The target is a bacterial YkgJ family cysteine cluster protein.

Target sequence: MGRSQKTLHPCQTCGACCASYRVNFYWRQAEKADSDHPVPPNYWLDANDRERILKGTEDKHHPKCIALKGRIGEFVSCEIYSNRPSPCRNFEASYEAGVYNPRCDEARAKHGLKPLTKQDIISFYESQKPSRDVEI

Starting binder sequence: MKKLLRKLIKKIVKFAKKLRKKIKKGLKLSKKEIENEIMDFAYATLYADPEINSYLDNDDEIYRAIKKVVDDIVDKIVNNESFEVEDYLDLN

The predicted pose of the binder on its target:
Amino acid sequence: MGRSQKTLHPCQTCGACCASYRVNFYWRQAEKADSDHPVPPNYWLDANDRERILKGTEDKHHPKCIALKGRIGEFVSCEIYSNRPSPCRNFEASYEAGVYNPRCDEARAKHGLKPLTKQDIISFYESQKPSRDVEI
Amino acid sequence: MKKLLRKLIKKIVKFAKKLRKKIKKGLKLSKKEIENEIMDFAYATLYADPEINSYLDNDDEIYRAIKKVVDDIVDKIVNNESFEVEDYLDLN
């Protein structure tokens, strides 16, 4: 009876970008002394003397971050969501900031998913609004 | 990418000129420490810039380009030589 009717964010039923791209980040973002939300141990490898790489995304043929859990296109989550490095934090789904993101749709295409539409984003945010019956 | 790297280079040079002023006023840093200060600034700036596309397929090419610029700037600071943004903007 208590089934939720909330629409999931499109990325929660996607996961394509986490399995499409090499993800380098600034090494200080994994250091407790330098970041409020450091990338946790065991989720990265060294890339060079300034950058680390999210583990799993170093595979040139089948990149897939080890923090991605679930089935791509069905339901996914990031194990380290609150501790994501800046490239992940700054990546926005297509149309979420009002701007088309071709990298989002390119990743989705690699995994057999249709491009996001403006309506997909609108529908999500409409589903997040509280219901109000207010006389005006 | 060239536009993004040019923007970063302008910021790197501006930061390096400020660091040179502090060194001339008595701040004592080794050559390696100067390099680290500028490289740390460069990479903090790179990864904070919202114009940088997320999930870049970043190989070592960007790292090598930045390192080449910084190494030259560091040499000039240590040798008390001048440097300007125009010295590094030949990125066509």
């Amino acid at each position: 009876m208590g089934r939720s009717q909330k629409t999931l964010h499109p990325c929660q039923t996607c996961g394509a970008c986490c399995a499409s791209y090499r993800v380098n980040f600034y090494w200080r973002q994994a250091e407790k002394a330098d970041s409020d939300h450091p990338v946790p141990p065991n989720y990265w490898l060294d890339a060079n003397d300034r950058e680390r790489i999210l583990k799993g995304t170093e595979d040139k043929h089948h990149p897939k971050c080890i923090a991605l859990k679930g089935r791509i296109g069905e339901f996914v989550s990031c194990e380290i969501y609150s501790n994501r490095p800046s490239p992940c934090r700054n990546f926005e789904a297509s149309y979420e900031a009002g701007v088309y993101n071709p990298r989002c749709d390119e990743a989705r295409a690699k995994h057999g998913l249709k491009p996001l539409t403006k309506q997909d984003i609108i529908s999500f945010y409409e589903s997040q609004k509280p219901s109000r019956d207010v006389e005006i | 990418m060239k536009k993004l790297l040019r923007k970063l280079i302008k910021k790197i040079v501006k930061f390096a000129k400020k660091l040179r002023k502090k060194i001339k006023k008595g701040l004592k840093l080794s050559k390696k420490e100067i390099e680290n200060e500028i490289m740390d600034f460069a990479y903090a700036t790179l990864y904070a810039d919202p114009e940088i596309n997320s999930y870049l397929d970043n190989d070592d090419e960007i790292y090598r380009a930045i390192k080449k610029v910084v190494d030259d700037i560091v040499d000039k600071i240590v040798n008390n030589e001048s440097f300007e943004v125009e010295d590094y903007l030949d990125l066509n």

Every structure and binding outcome described here is a computational prediction, not a measurement.

Round 1 tries D60T in the binder's helix 4, and predicted binding is weaker than for the starting design. D60 only grazes target N48, yet with threonine the binder cannot be placed reliably on the target. So faint a contact does not explain the loss. The start remains the running best.

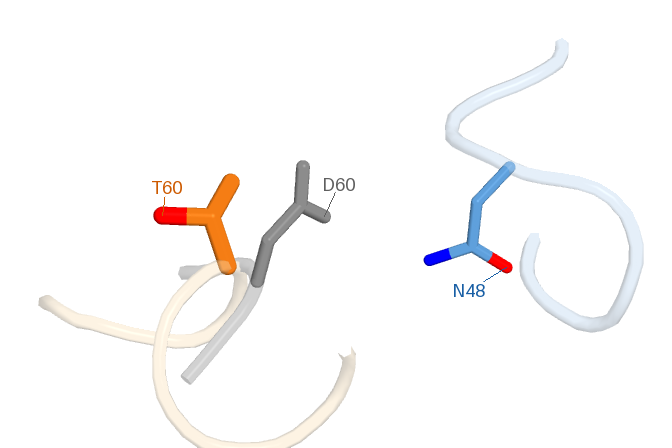
D60T near target N48, with the old side chain in gray, the new one in orange and target residues in blue. Only one of the repeated predictions is pictured each time, with dashes for its possible hydrogen bonds; the description keeps to bonds found in a majority of the models.

Round 2 makes N58S in the loop before helix 4, leaving predicted affinity about the same. N58 hydrogen-bonds to target E51 and, through its backbone, to target R22. The shorter serine only brushes target R22 and N24, which suggests that those bonds add little. The replacement is not kept.

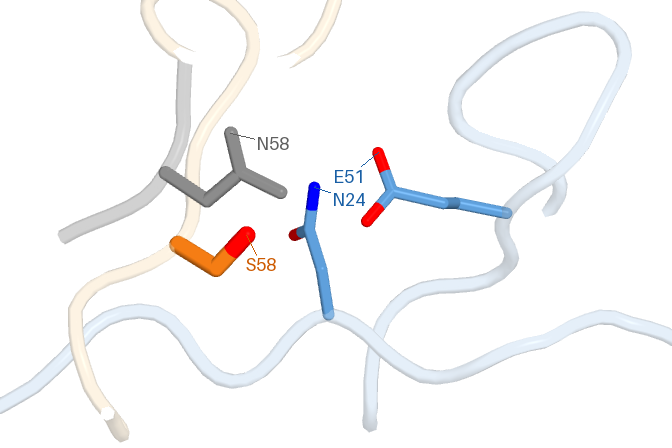
N58S with target N24 and E51.

In round 3, Y43F in helix 2 brings a large predicted gain. Both rings lie against target Y26, R50 and E51, and elsewhere binder N53 now meets target F91. Phenylalanine lacks only the hydroxyl, so it may preserve the aromatic fit while avoiding the cost of burying a polar group without a partner. This variant becomes the running best.

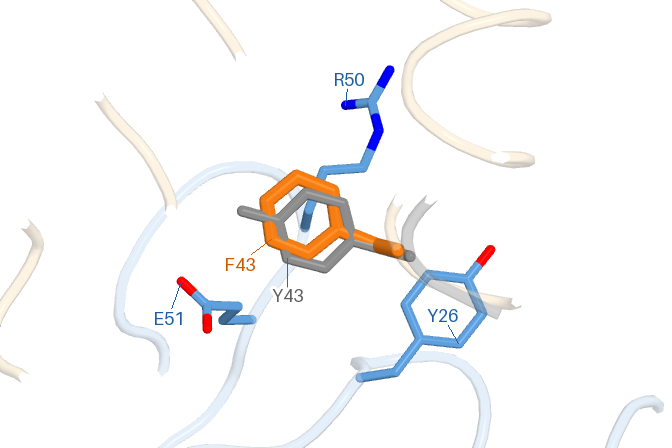
Y43F with target Y26, R50 and E51.

Round 4 tests D40Q in helix 2, and predicted affinity is far lower. D40 forms salt bridges with target R28 and R50, and its backbone hydrogen-bonds to target Y26. With glutamine the binder docks differently: Q40 rests against target F25, S86 and P87 and bonds to the backbone of Y26. Removing the charge probably releases an anchor for the helix. D40 stays.

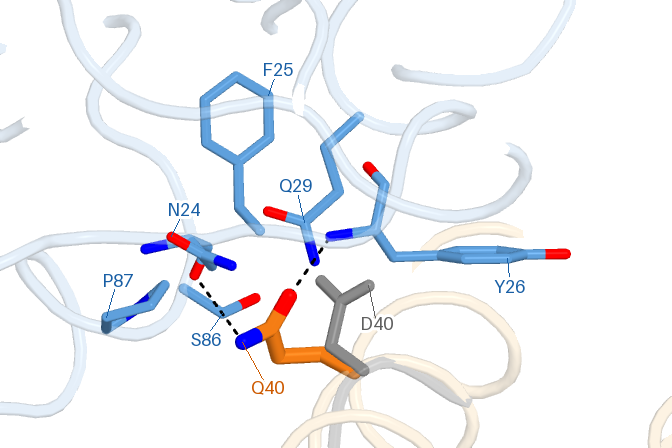
D40Q with target N24, F25, Y26, Q29, S86 and P87, the old binder superimposed on the new pose.

Round 5, D59L in helix 4, is predicted to improve binding. The aspartate only skims target R22, N24 and K60, whereas leucine settles against N24. Binder D40 adds a hydrogen bond to target W27 and packing with R50, and binder N53 bonds to the backbone of target P87. Binder D60 no longer sits near the like charge of target E51, though binder Y63 loses packing with target D49 and R50. Better local packing and less repulsion may both contribute. L59 is carried forward.

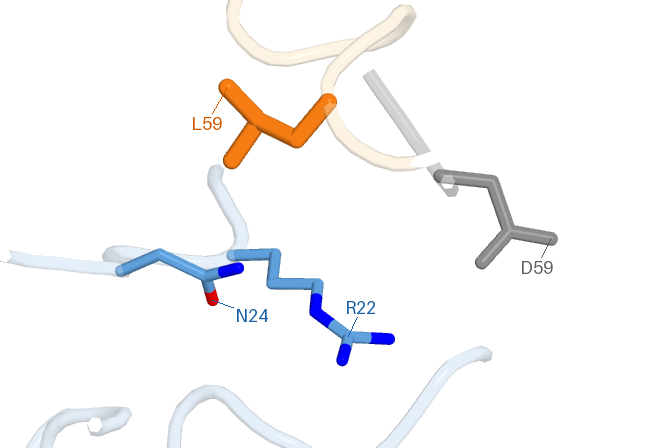
D59L with target R22 and N24, the old binder superimposed on the new pose.

Round 6 introduces D40Y, with a large predicted loss. In the running best, D40 hydrogen-bonds to target W27 and lies against R50 in a salt bridge. The tyrosine variant has no dependable docking arrangement, plausibly because a bulky neutral ring cannot stand in for a compact carboxylate. It is set aside.

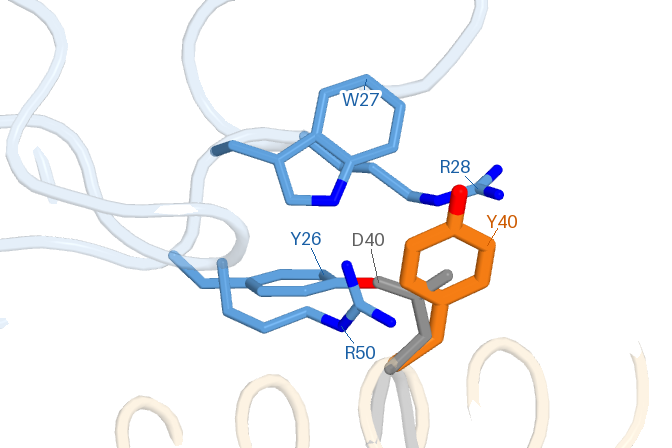
D40Y overlaid on the earlier design's pose, with target Y26, W27, R28 and R50.

Round 7 combines N36D in helix 2 with L56Q in the loop after helix 3, and predicted affinity is higher. At binder position 36, a hydrogen bond to target R50 becomes a salt bridge, while Q56 leans on target Y21 as leucine does. Binder D40 gains packing and a hydrogen bond with target Y26, although binder K32 now lies near the positive charge of target R50. Neither replacement can be credited alone, and both enter the running best.

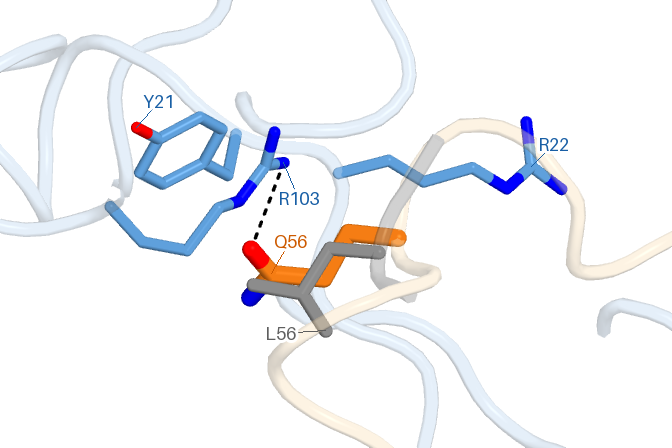
L56Q with target Y21, R22 and R103.

Round 8 makes D36H, which is about level by the score. Histidine exchanges the salt bridge with target R50 for a hydrogen bond and packing. Binder K32 is no longer close to that arginine, while packing is lost between binder D40 and target R50 and between binder L59 and target R22. These changes may offset one another, and a negative charge at position 36 appears dispensable. The running best keeps D36.

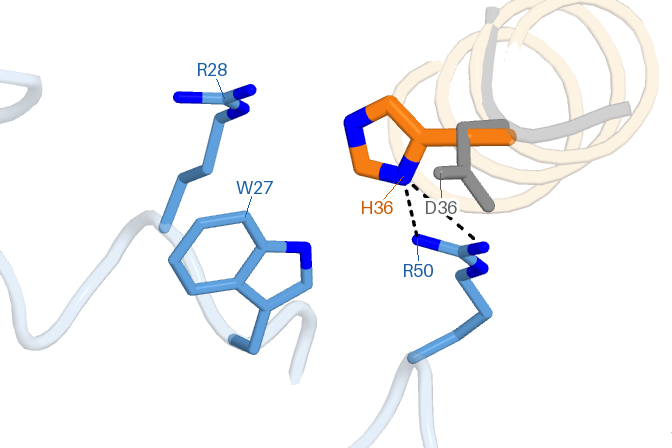
D36H with target W27, R28 and R50.

With F43M in round 9, predicted binding is much weaker. Methionine touches the same target residues as phenylalanine: Y26, R50 and E51. However, binder D40 loses packing with target R50, binder L59 with target R22, and binder Y63 gives up its hydrogen bond to target D49. A new salt bridge from binder D60 to target R22 does not compensate. A flat, rigid ring probably seats the helix better than a flexible chain, and F43 is retained.

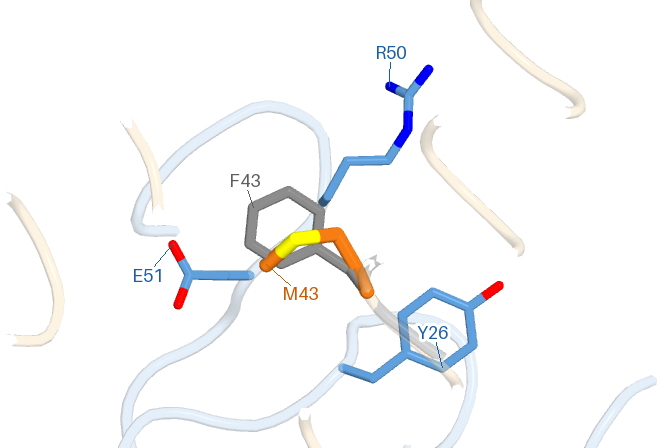
F43M with target Y26, R50 and E51.

Round 10 pairs D40Y with N53F in helix 3, and the variant is far inferior by the score. Y40 keeps only packing with target Y26, losing the aspartate's hydrogen bonds and salt bridge. F53 spreads across target Y21, P87, F91 and R103 but lacks the bond to the P87 backbone. New salt bridges link binder E35 to target R50 and binder D36 to target R28, while binder F43 slips off target R50. Given round 6, D40Y could account for the loss, so the effect of N53F is unresolved. Neither is kept.

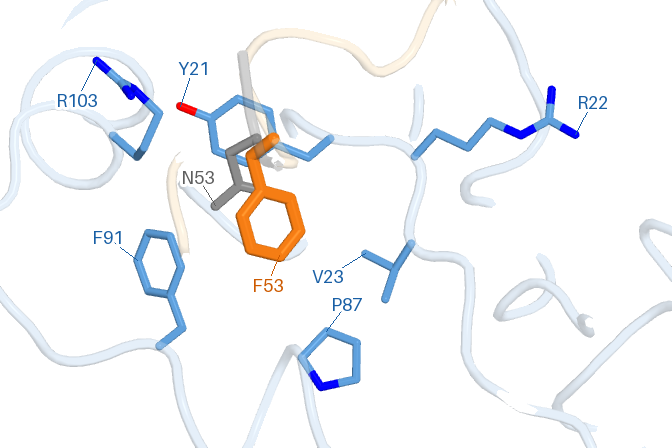
N53F with target Y21, R22, V23, P87, F91 and R103, the old binder superimposed on the new pose.

Round 11, D40I, is predicted to impair binding severely. Isoleucine's branched, nonpolar side chain can supply neither the hydrogen bonds to target Y26 and W27 nor the salt bridge to R50. That may be why the binder's position on the target becomes uncertain. The running best is unchanged.

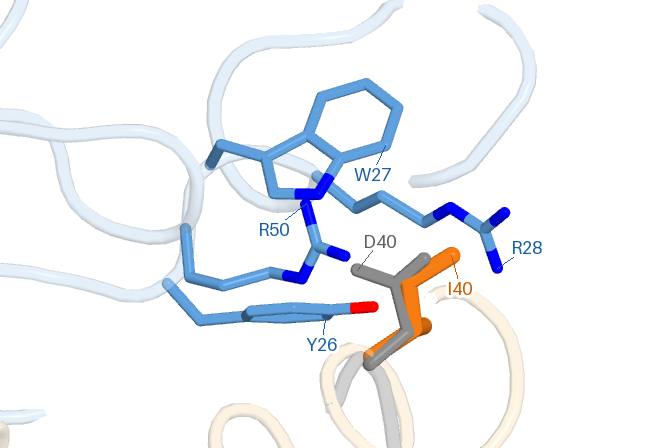
D40I overlaid on the earlier design's pose, with target Y26, W27, R28 and R50.

Round 12 makes Q56K and L59S together, for a large predicted loss. Lysine keeps contact with target Y21 and also reaches V23 and P87. Serine touches target N24 but not R22, both of which leucine covers in the running best. Packing also disappears between binder D40 and target Y26 and between binder P50 and target N90. Losing leucine's nonpolar bulk is a plausible cause, but the lysine may share responsibility. Both are dropped.

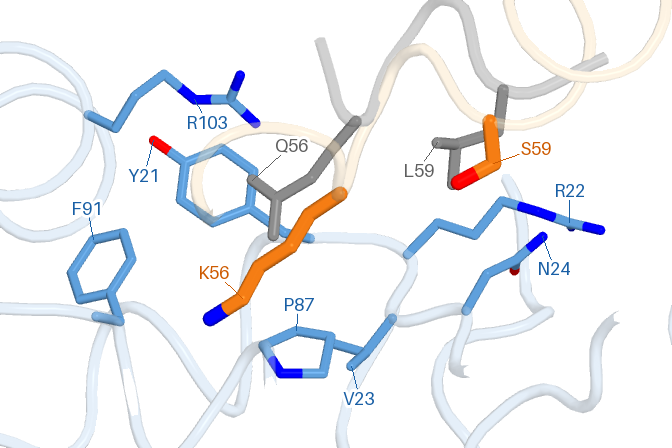
Q56K and L59S with target Y21, R22, V23, N24, P87, F91 and R103.

In round 13, P50Y in helix 3 accompanies L59H, and predicted affinity is lower. Binder P50 rests on target N90, whereas tyrosine finds no lasting partner. H59 keeps leucine's contacts with target R22 and N24. Elsewhere, binder Y47 loses its backbone hydrogen bond to target S86, and binder D40 its packing with target Y26. Proline may help shape this stretch of the binder, but the two effects cannot be separated. P50 and L59 stay.

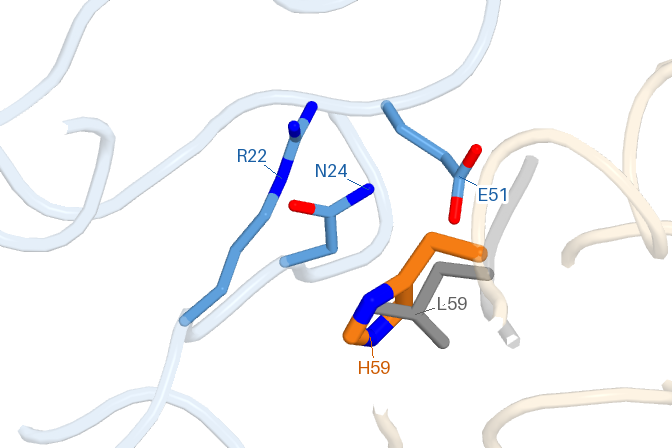
L59H with target R22, N24 and E51.

Round 14 tests D40H, and predicted binding is far weaker. Histidine packs against and hydrogen-bonds to target Y26 and R28, but the aspartate's links to target W27 and R50 are gone. Hydrogen bonding alone seems a poor substitute for a negative charge beside these arginines. The replacement is discarded.

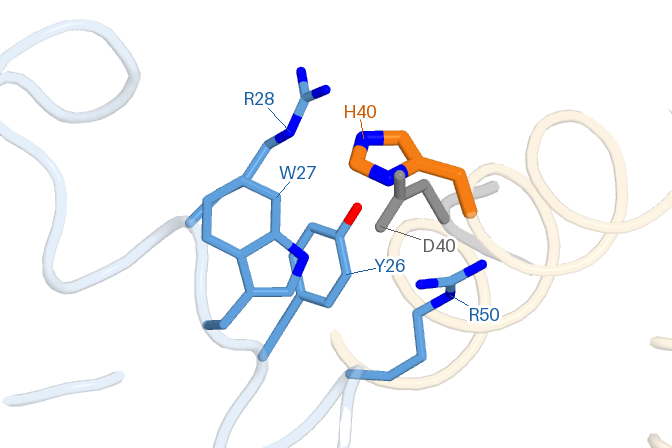
D40H with target Y26, W27, R28 and R50.

Round 15 puts Y63N in helix 4, giving a variant that is much inferior by the score. Tyrosine lies against target N48 and hydrogen-bonds to D49, while the shorter asparagine bonds to target E51 instead. Binder D40 and L59 also lose packing with target R50 and R22, respectively. The ring's reach probably steadies this side of the interface, and Y63 remains.

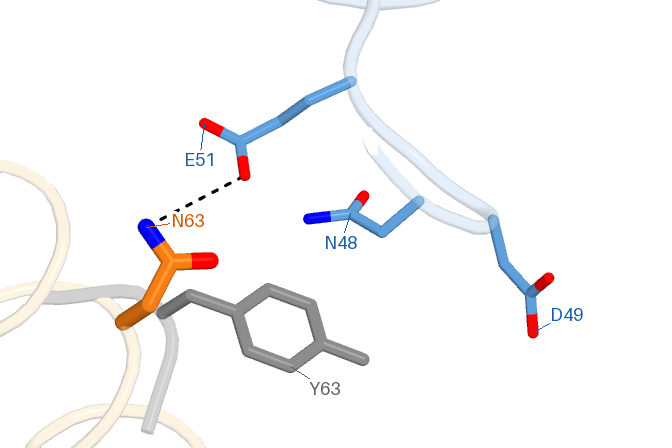
Y63N with target N48, D49 and E51.

Round 16 tries D40F, and predicted affinity is much lower. Phenylalanine has no polar side-chain group to take over the bonds to target Y26, W27 and R50, and no trustworthy bound arrangement emerges. Lost charge and added bulk are both likely factors. The running best keeps D40.

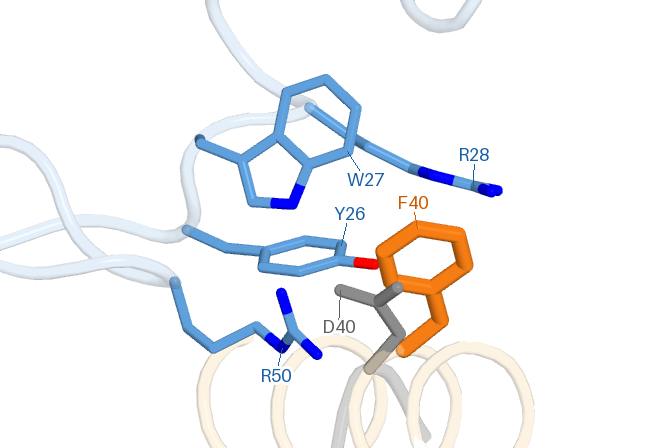
D40F overlaid on the earlier design's pose, with target Y26, W27, R28 and R50.

The overall best is the round 7 design, which carries N36D, Y43F, L56Q and D59L and is far superior to the start by the score.

Final binder sequence: MKKLLRKLIKKIVKFAKKLRKKIKKGLKLSKKEIEDEIMDFAFATLYADPEINSYQDNLDEIYRAIKKVVDDIVDKIVNNESFEVEDYLDLN

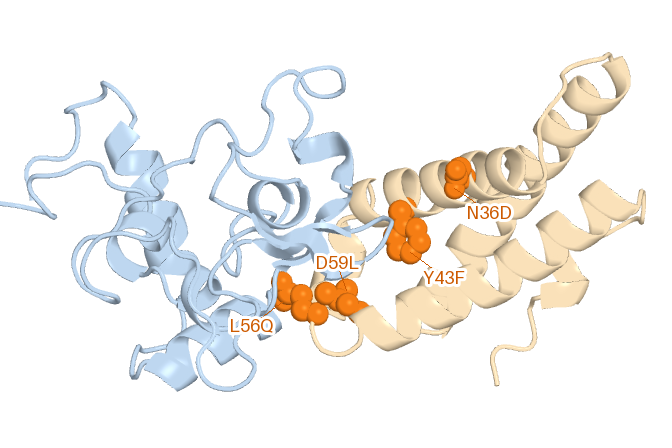
The whole final complex, with the target in pale blue, the binder in pale orange and the side chains changed by N36D, Y43F, L56Q and D59L as orange spheres.

The predictions favor a binder whose helix 2 sits against target Y26 and R50, with aspartate at position 40 and phenylalanine at 43. Position 40 appears to need a short acidic side chain, since glutamine, tyrosine, isoleucine, histidine and phenylalanine all bring large predicted losses. Position 43 favors a plain aromatic ring over tyrosine or methionine. Position 36 is more tolerant, with aspartate and histidine serving about equally beside target R50.

In helix 4, the predictions favor nonpolar leucine at 59 against target R22 and N24, and tyrosine at 63 reaching target N48 and D49. Between these helices, binder Y47 lies across target N24, F25, Y26, E51 and P87, and binder D57 pairs with target R103, though neither is varied. Binder P50, N53 and Q56 cover target N90, P87, F91 and Y21, but change only alongside other replacements, so their own preferences remain open. The changes to avoid are removing the acid at 40, giving up the rings at 43 or 63, and placing threonine at 60, where even a residue with little target contact matters to predicted binding.